# Mutating a minibinder against an aphid trimethylguanosine synthase-like protein

Target sequence, from a trimethylguanosine synthase-like protein of Aphidinae: MCKRVIAIDIDPEKIKLARHNAKICGVEDKIQFMVGDFFSIYRTIKADVLFMSPPWGGPGYAVNKIYSLKSMCESHFGGGFDIFKLAKTVAPNIAFHIPKNTDISECLRLAQDFGKVEIQQNIINGKLNSITAFYGNFNWSN

Starting sequence of the 66-residue minibinder: MSAFAAALAGKTVTPQRYRVDVEAYRRWLERRGLAEDRSFTAADLDELAGDPGFTPLPTPEARFPQ

The two are predicted to dock like this:
């Protein structure tokens, strides 16, 4: 049985870049890319793995020393905590792409039912640009 | 710029990963007398990598769960 992988973002340019990368990595045909508002479509999708990057808020996220998930989606629907709750109804394995200065204690709060979280530092041109928090079972190639 | 798109763009991205166990993290906080809501960011993980609960992992390739 093939694993169903969904990558969703409201910005079509971000999806275009993600599709291009998946093609370079040889996995484009294994991913369903969706442009859409997650709150509008989460009830219609199910997956084994969900990759998402909800809106972090405008430039203001860059001036804070510590980013709280509560600020995600301009605090709509309880921010990142409620987005994650909905994401769990879509898939058991979630990759949550979030700001580099996100409070790791909040990432761990989300991980209570998982027991762990894997934090990936996304470094571009020698500088930390963002992180991806992986929840569930992600089998990485050695 | 969207960090998600940049991370997937493959441009000079060298991801590092850390596994953080929930219970080991709580014990680490207790041993250091830190509150559970004490904040850390991803930038601090390289300095914490020697402590229990902050396990560095091999650099991943751009792959998804099977």
């Amino acid at each position: 049985m093939c694993k169903r992988v969904i990558a969703i973002d409201i910005d079509p340019e971000k999806i275009k870049l993600a599709r291009h990368n998946a093609k370079i990595c040889g996995v484009e045909d294994k991913i369903q890319f969706m442009v859409g508002d997650f709150f509008s479509i989460y009830r219609t999708i199910k997956a084994d793995v969900l990759f998402m990057s909800p809106p972090w808020g405008g430039p203001g996220y860059a001036v804070n020393k510590i980013y709280s998930l509560k600020s995600m989606c301009e605090s709509h629907f309880g921010g990142g905590f409620d987005i994650f709750k909905l994401a769990k109804t879509v898939a058991p394995n979630i990759a949550f792409h979030i700001p580099k200065n996100t409070d790791i204690s909040e990432c761990l709060r989300l991980a209570q039912d998982f027991g762990k979280v894997e934090i990936q530092q996304n470094i571009i041109n020698g500088k930390l640009n963002s992180i991806t928090a992986f929840y569930g079972n992600f089998n990485w190639s050695n | 710029m969207s960090a998600f798109a940049a991370a997937l763009a493959g441009k000079t991205v060298t991801p590092q990963r850390y596994r953080v166990d929930v219970e080991a993290y709580r014990r680490w906080l207790e041993r250091r007398g830190l509150a559970e809501d004490r904040s850390f960011t991803a930038a601090d993980l390289d300095e914490l990598a020697g402590d229990p609960g902050f396990t560095p992992l091999p650099t991943p390739e751009a792959r998804f769960p099977q």

The site centered on the target strand from K116 to I124, with which the binder's first strand paired through backbone hydrogen bonds. The binder's helices and the loop between them lay against target I104, L108, A111 and I119, while its chain ends approached target V27, I31 and F51.

No experiment stands behind these structures or binding outcomes; all are computed predictions. Each round mutated the binder ranked highest so far, called the running best.

## Round 1: V13T/D46R

Relative to the running best, V13T/D46R was predicted to bind about the same and was not kept. Binder V13 had rested against target I124, a contact the more polar threonine did not hold. Binder D46 had only grazed target Q121, and arginine found no steady partner.

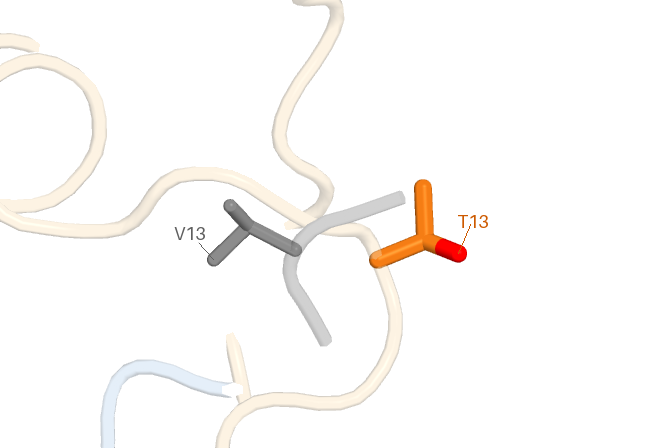
V13T, with the old binder laid onto the new pose, the old side chain gray and the new one orange; target residues, blue in close-ups, are too distant to appear. In every panel, a dashed line is a polar contact in that particular model; some don't hold up in repeat predictions, and the text doesn't count them.

## Round 2: M1L/F4L/Q66W

The M1L/F4L/Q66W variant's predicted affinity stayed level with the running best, which remained in place. The pose shifted: binder L1 replaced F4 against target F51, while binder W66 settled on target V27 and I31. The hydrophobic contacts gained may have offset the one lost.

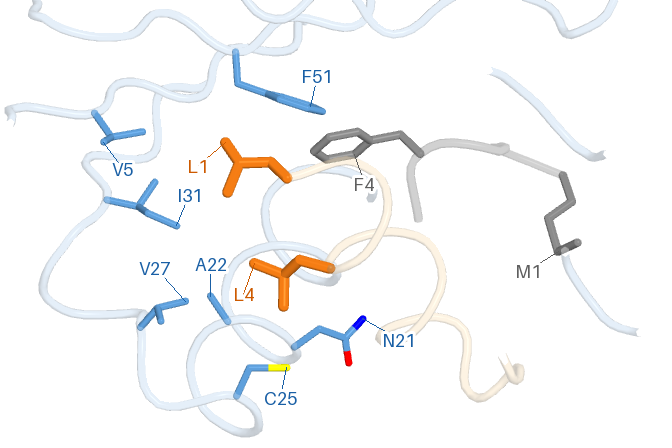
M1L/F4L near target V27, I31 and F51, with the old binder laid onto the new pose.

## Round 3: D21L/F40Y

Computationally, the binder carrying D21L/F40Y bound less well than the running best. Binder D21 had brushed target G115 and K116, and the backbone of binder F40 had hydrogen-bonded to target I104. The variant could not be placed reliably, so contacts cannot explain the loss.

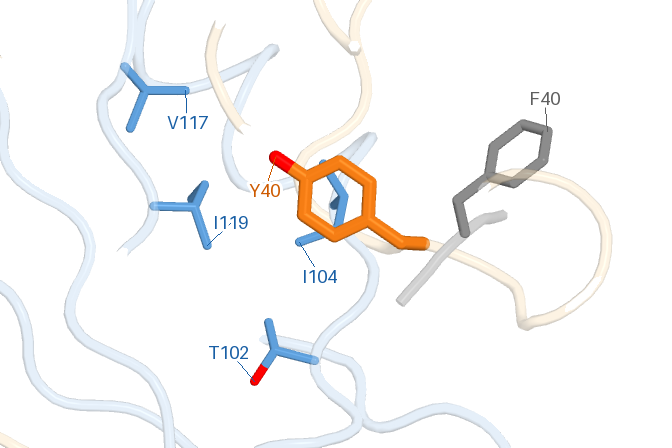
F40Y near target T102, I104, V117 and I119, with the variant laid onto the earlier pose.

## Round 4: V20I/D46T

Our model estimated that V20I/D46T boosted binding, making it the new running best. Like valine, binder I20 touched target L108 and paired with the backbone of target V117. Its extra carbon may fill this hydrophobic spot better while keeping the beta-branched shape that suits strands.

Binder T46 had no steady contact, though its contribution cannot be separated. Elsewhere, binder F40 gained contact with target S105, and binder A42 left target I131.

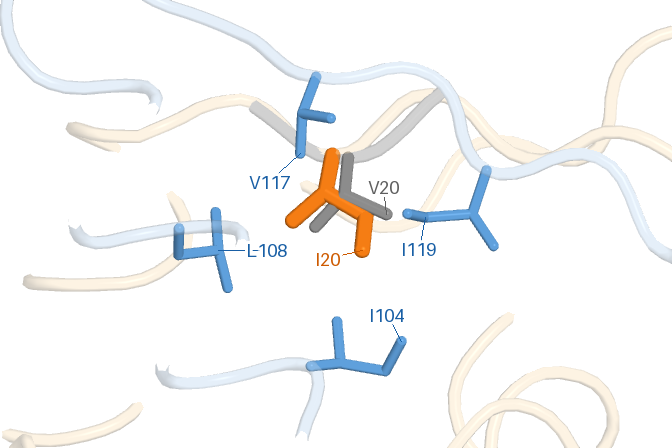
V20I among target I104, L108, V117 and I119.

## Round 5: M1L/Y18N

The predicted affinity conferred by M1L/Y18N trailed far behind that of the running best. Binder L1 kept methionine's contacts with target F51 and F138 but lost target W140. Binder N18 preserved the backbone bond to target I119.

These small changes hardly explain the drop. Since M1L was tolerated in round 2, albeit in another pose, suspicion falls on Y18N: asparagine generally supports a strand less well than tyrosine.

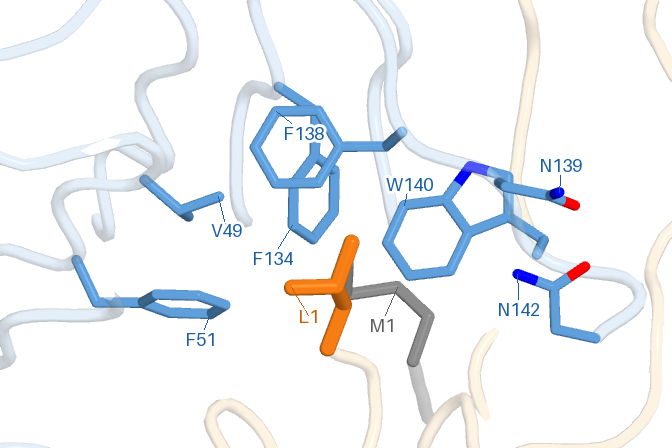
M1L near target F51, F138 and W140.

## Round 6: A3N/R17E

Relative to the running best, A3N/R17E was predicted to bind worse. Binder R17 had formed a salt bridge with target E118 and lain against target Q120 and W140. Glutamate kept only Q120, and its negative charge may be unwelcome beside E118.

Binder position 3 stayed marginal. Binder R63 took up a salt bridge with target E118, but other losses included the backbone bond from binder T14 to target I123.

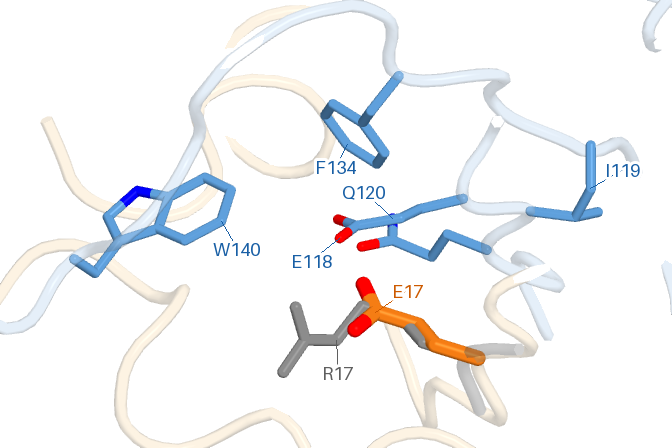
R17E near target E118, Q120 and W140.

## Round 7: M1T/R63Q

The M1T/R63Q variant's computed affinity stayed level with the running best, and it was set aside. The smaller binder T1 retained target W140 but gave up target F51 and F138, while binder position 63 lost a faint contact with target N142. Those contacts apparently mattered little.

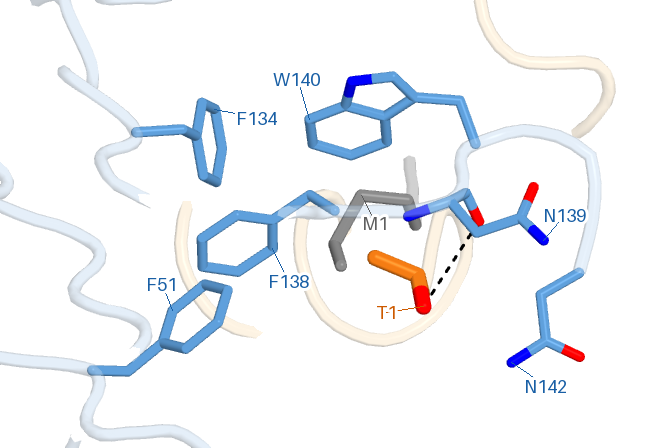
M1T near target F51, F138 and W140.

## Round 8: Q16V/R17L/F40Y

Computationally, the binder carrying Q16V/R17L/F40Y compared unfavorably with the running best. Binder V16 lost contact with target I123, and binder L17 lay along target E118 to Q120 but could form no salt bridge. Binder Y40 kept a backbone bond to target I104 yet lost phenylalanine's packing against target I104, S105 and L108.

Both variants containing F40Y fared worse, suggesting that a hydroxyl suits this largely nonpolar patch poorly, although neither isolated the mutation.

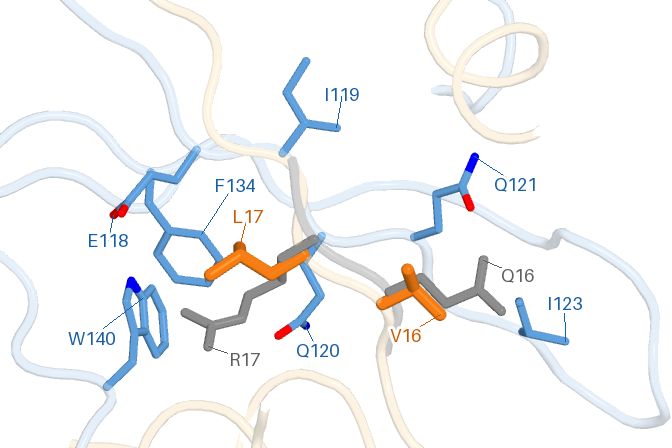
Q16V/R17L near target E118, Q120, Q121, I123 and W140.

## Round 9: R17Q/V22Q

Our model estimated that R17Q/V22Q greatly diminished binding. Binder Q17 still touched target Q120 and W140 but lacked the salt bridge. Binder Q22 traded valine's contact with target A111 for a hydrogen bond to the backbone of target L108. A long polar side chain may fit poorly where a compact hydrophobic one sat, but either mutation could be responsible.

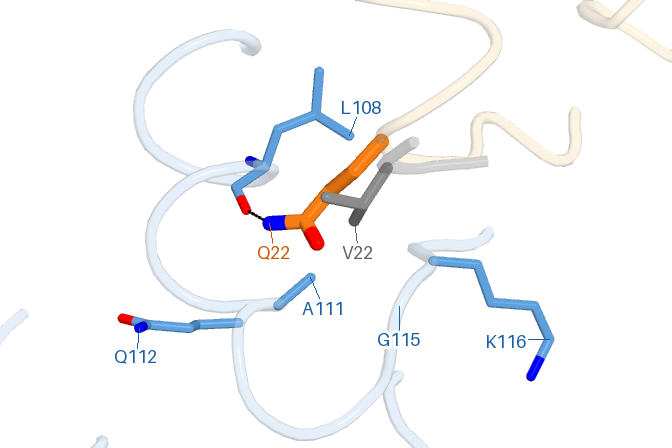
V22Q near target L108, A111, Q112 and G115.

## Round 10: L45E/Q66H

The modelled affinity conferred by L45E/Q66H trailed that of the running best. Binder L45, in the second helix, had rested on target I119, whereas glutamate only skimmed target Q121. The pose moved, and binder F40 lost its backbone pairing with target I104 and its contact with target L108.

Binder position 66 had hardly participated, so placing a charge at a hydrophobic contact is the likelier cause.

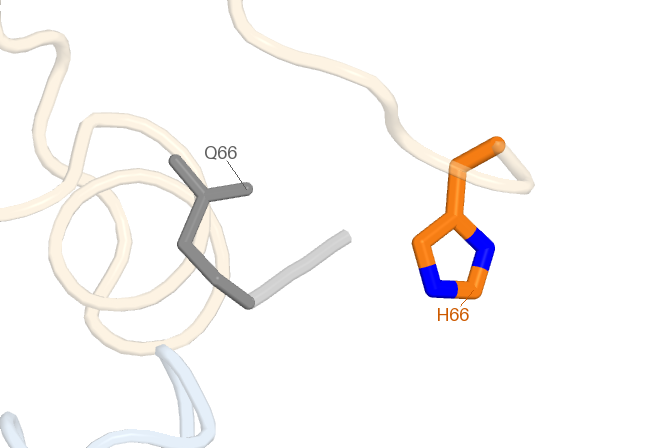
Q66H, with the old binder laid onto the new pose and no target residue near enough to draw.

## Round 11: P15Q/Q16K

Relative to the running best, P15Q/Q16K was predicted to bind better and was carried forward. Binder Q15 stayed against target Q120. Binder K16 kept its backbone bond to target Q121 and its contact with target I123, and added packing against Q121. Removing proline may relax the strand, while lysine's long chain offers a surface to pack with.

Elsewhere, binder F4 gained target A7, S53 and H97. Binder R17 lost its salt bridge to target E118, so that bridge alone may not explain the earlier setbacks.

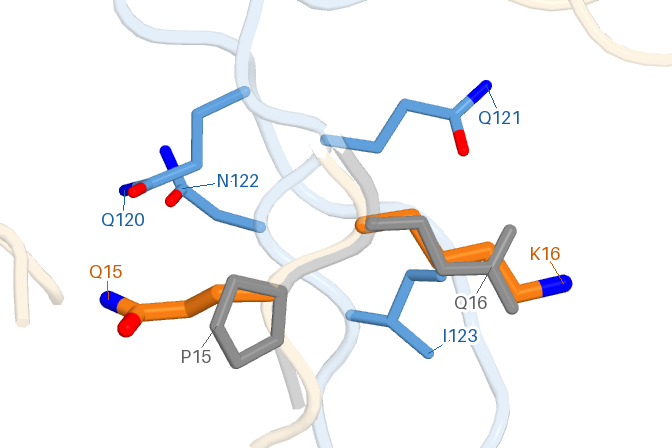
P15Q/Q16K beside target Q120, Q121, N122 and I123.

## Round 12: I20L/D37N

The I20L/D37N variant's predicted affinity sank below the running best. Binder L20 added packing against target V117 and I119, but binder F4 lost target A7, F51 and S53. Binder N37 lacked aspartate's glancing contacts with target S105 and R109.

Extra local contact did not ensure a gain. Losing beta-branching in the strand, or a negative charge near target R109, may have cost more.

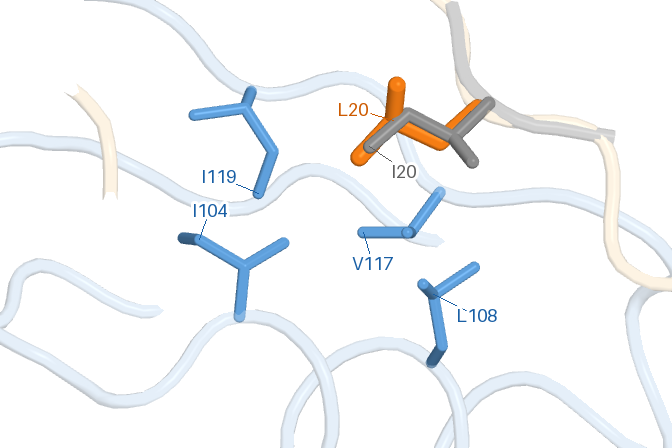
I20L among target I104, L108, V117 and I119.

## Round 13: R32Q/A43D/A62V

Computationally, the binder carrying R32Q/A43D/A62V bound more favorably than the running best and replaced it. Binder positions 32 and 62 had no steady contacts before or after, and binder D43 only grazed target L128, so direct contacts leave the gain unexplained.

Meanwhile, binder F4 moved from target A7, F51 and S53 onto target N122 and I124, and its backbone hydrogen-bonded to target N21.

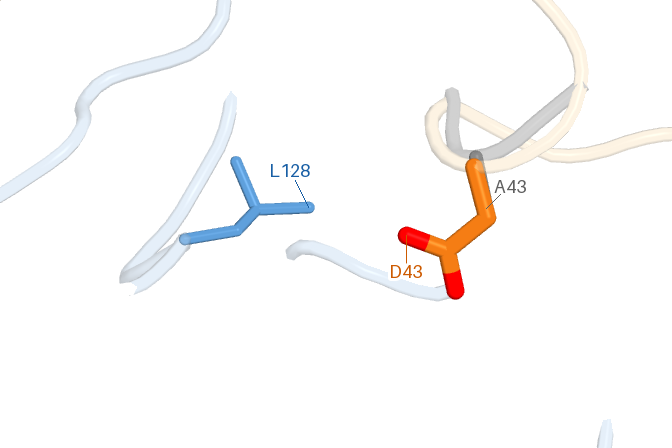
A43D near target L128.

## Round 14: F4L/P58R

Our model estimated that F4L/P58R sharply diminished binding. Binder L4 left phenylalanine's site at target H97, N122 and I124 for target L17 and H20. Binder A5 lost target K14, binder A6 and L8 lost target N21, and binder position 58 lost target N142. The aromatic ring, replaceable in round 2, may by now have anchored the N-terminal loop.

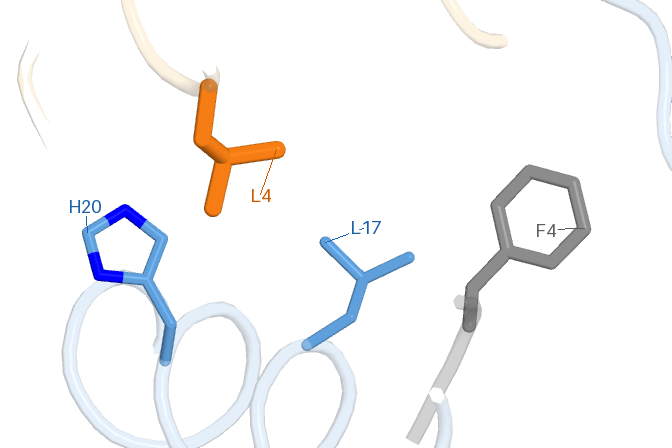
F4L near target L17 and H20, with the old binder laid onto the new pose.

## Round 15: F4L/D51K

The computed affinity conferred by F4L/D51K fell short of the running best's. Binder L4 held no steady contact, and binder A5, L8 and R26 let go of target K14, N21 and Q112, respectively. Binder position 51 had no steady partner with either charge, which again points toward F4L.

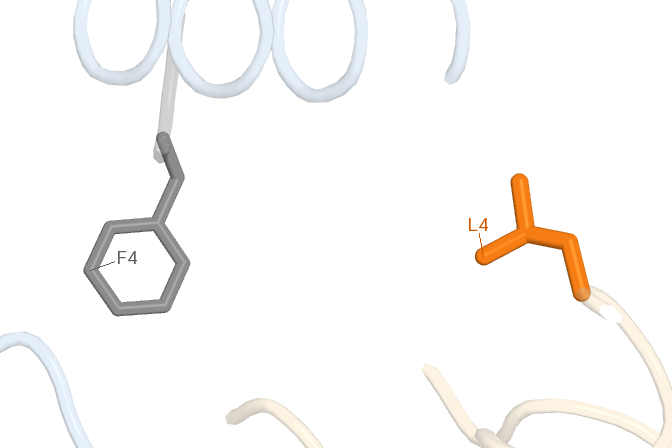
F4L, with the old binder laid onto the new pose and no target residue within drawing range.

## Round 16: A5F/P58R

Relative to the running best, A5F/P58R was predicted to bind worse. Binder F5 kept alanine's contacts with target K14 and A18 and reached target S53. However, binder F4 lost target H97, binder K16 lost its packing against target Q121, and binder R58 found no partner. A second bulky ring may have disturbed its neighbor's fit.

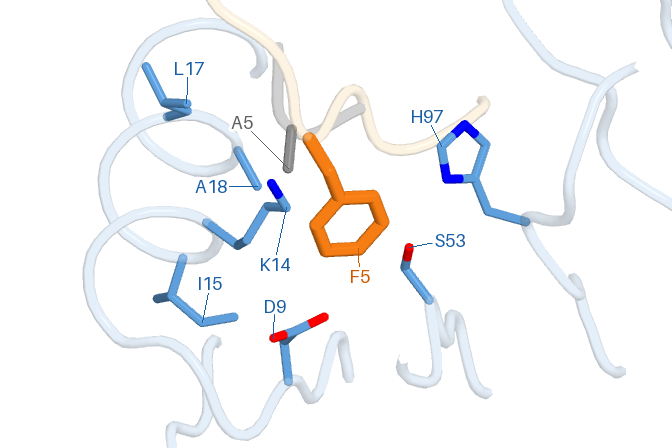
A5F near target K14, A18, S53 and H97.

## Round 17: R27A/P58R

The R27A/P58R variant's predicted affinity stayed level with the running best, and it was not adopted. Binder position 27 made no steady contact in either form. Binder R58 exchanged proline's contact with target N142 for a hydrogen bond to the backbone of target S141, while binder L57 lost target W140.

This tolerance suggests that F4L and A5F drove the losses in rounds 14 and 16, although R58 lacked its hydrogen bond there.

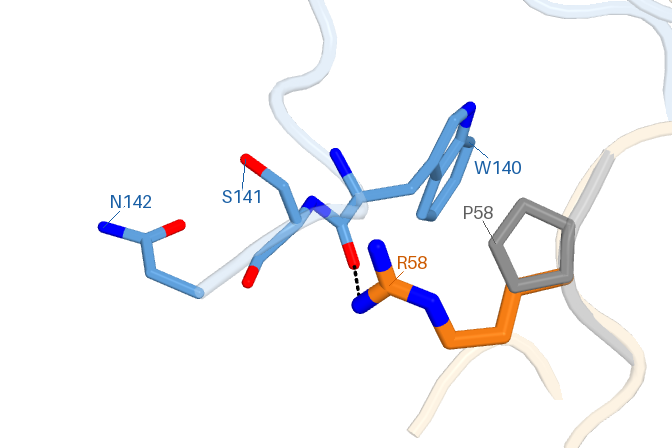
P58R near target W140, S141 and N142.

## The resulting design

The overall best came from round 13. It carried P15Q/Q16K/V20I/R32Q/A43D/D46T/A62V, had a confidently modelled interface, and was predicted to bind far better than the starting design.

Final sequence: MSAFAAALAGKTVTQKRYRIDVEAYRRWLERQGLAEDRSFTADDLTELAGDPGFTPLPTPEVRFPQ

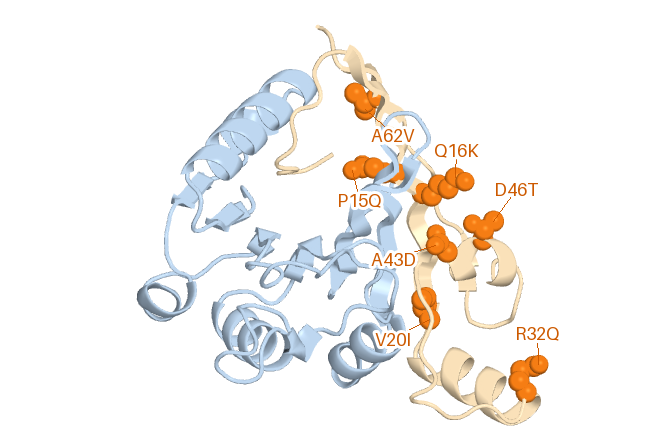
The whole final complex, with the target pale blue, the binder pale orange and side chains that differ from the start as orange spheres.

## What this target wants from a binder

The predictions favor a binder strand paired along target V117 to N125. Because mutations came in groups, individual preferences remain inferences. On that binder strand, they favor long polar side chains at Q15 and K16, arginine at 17 against target Q120 and W140, tyrosine at 18, and beta-branched isoleucine at 20 against target L108. Binder R19 supplied the final salt bridge to target E118.

Beside the strand, they favor hydrophobic binder residues: compact V22 against target A111, F40 against target I104 and L108, and L45 against target I104 and I119. In the final pose, the binder's N-terminal loop did best with aromatic F4 at target H97, N122 and I124, next to a small A5.

Binder positions 1, 27 and 63 appeared tolerant of change. The predictions argue against replacing binder R17, putting asparagine at 18 or leucine at 20, adding polarity at 22, 40 or 45, removing the ring at 4, or adding bulk at 5.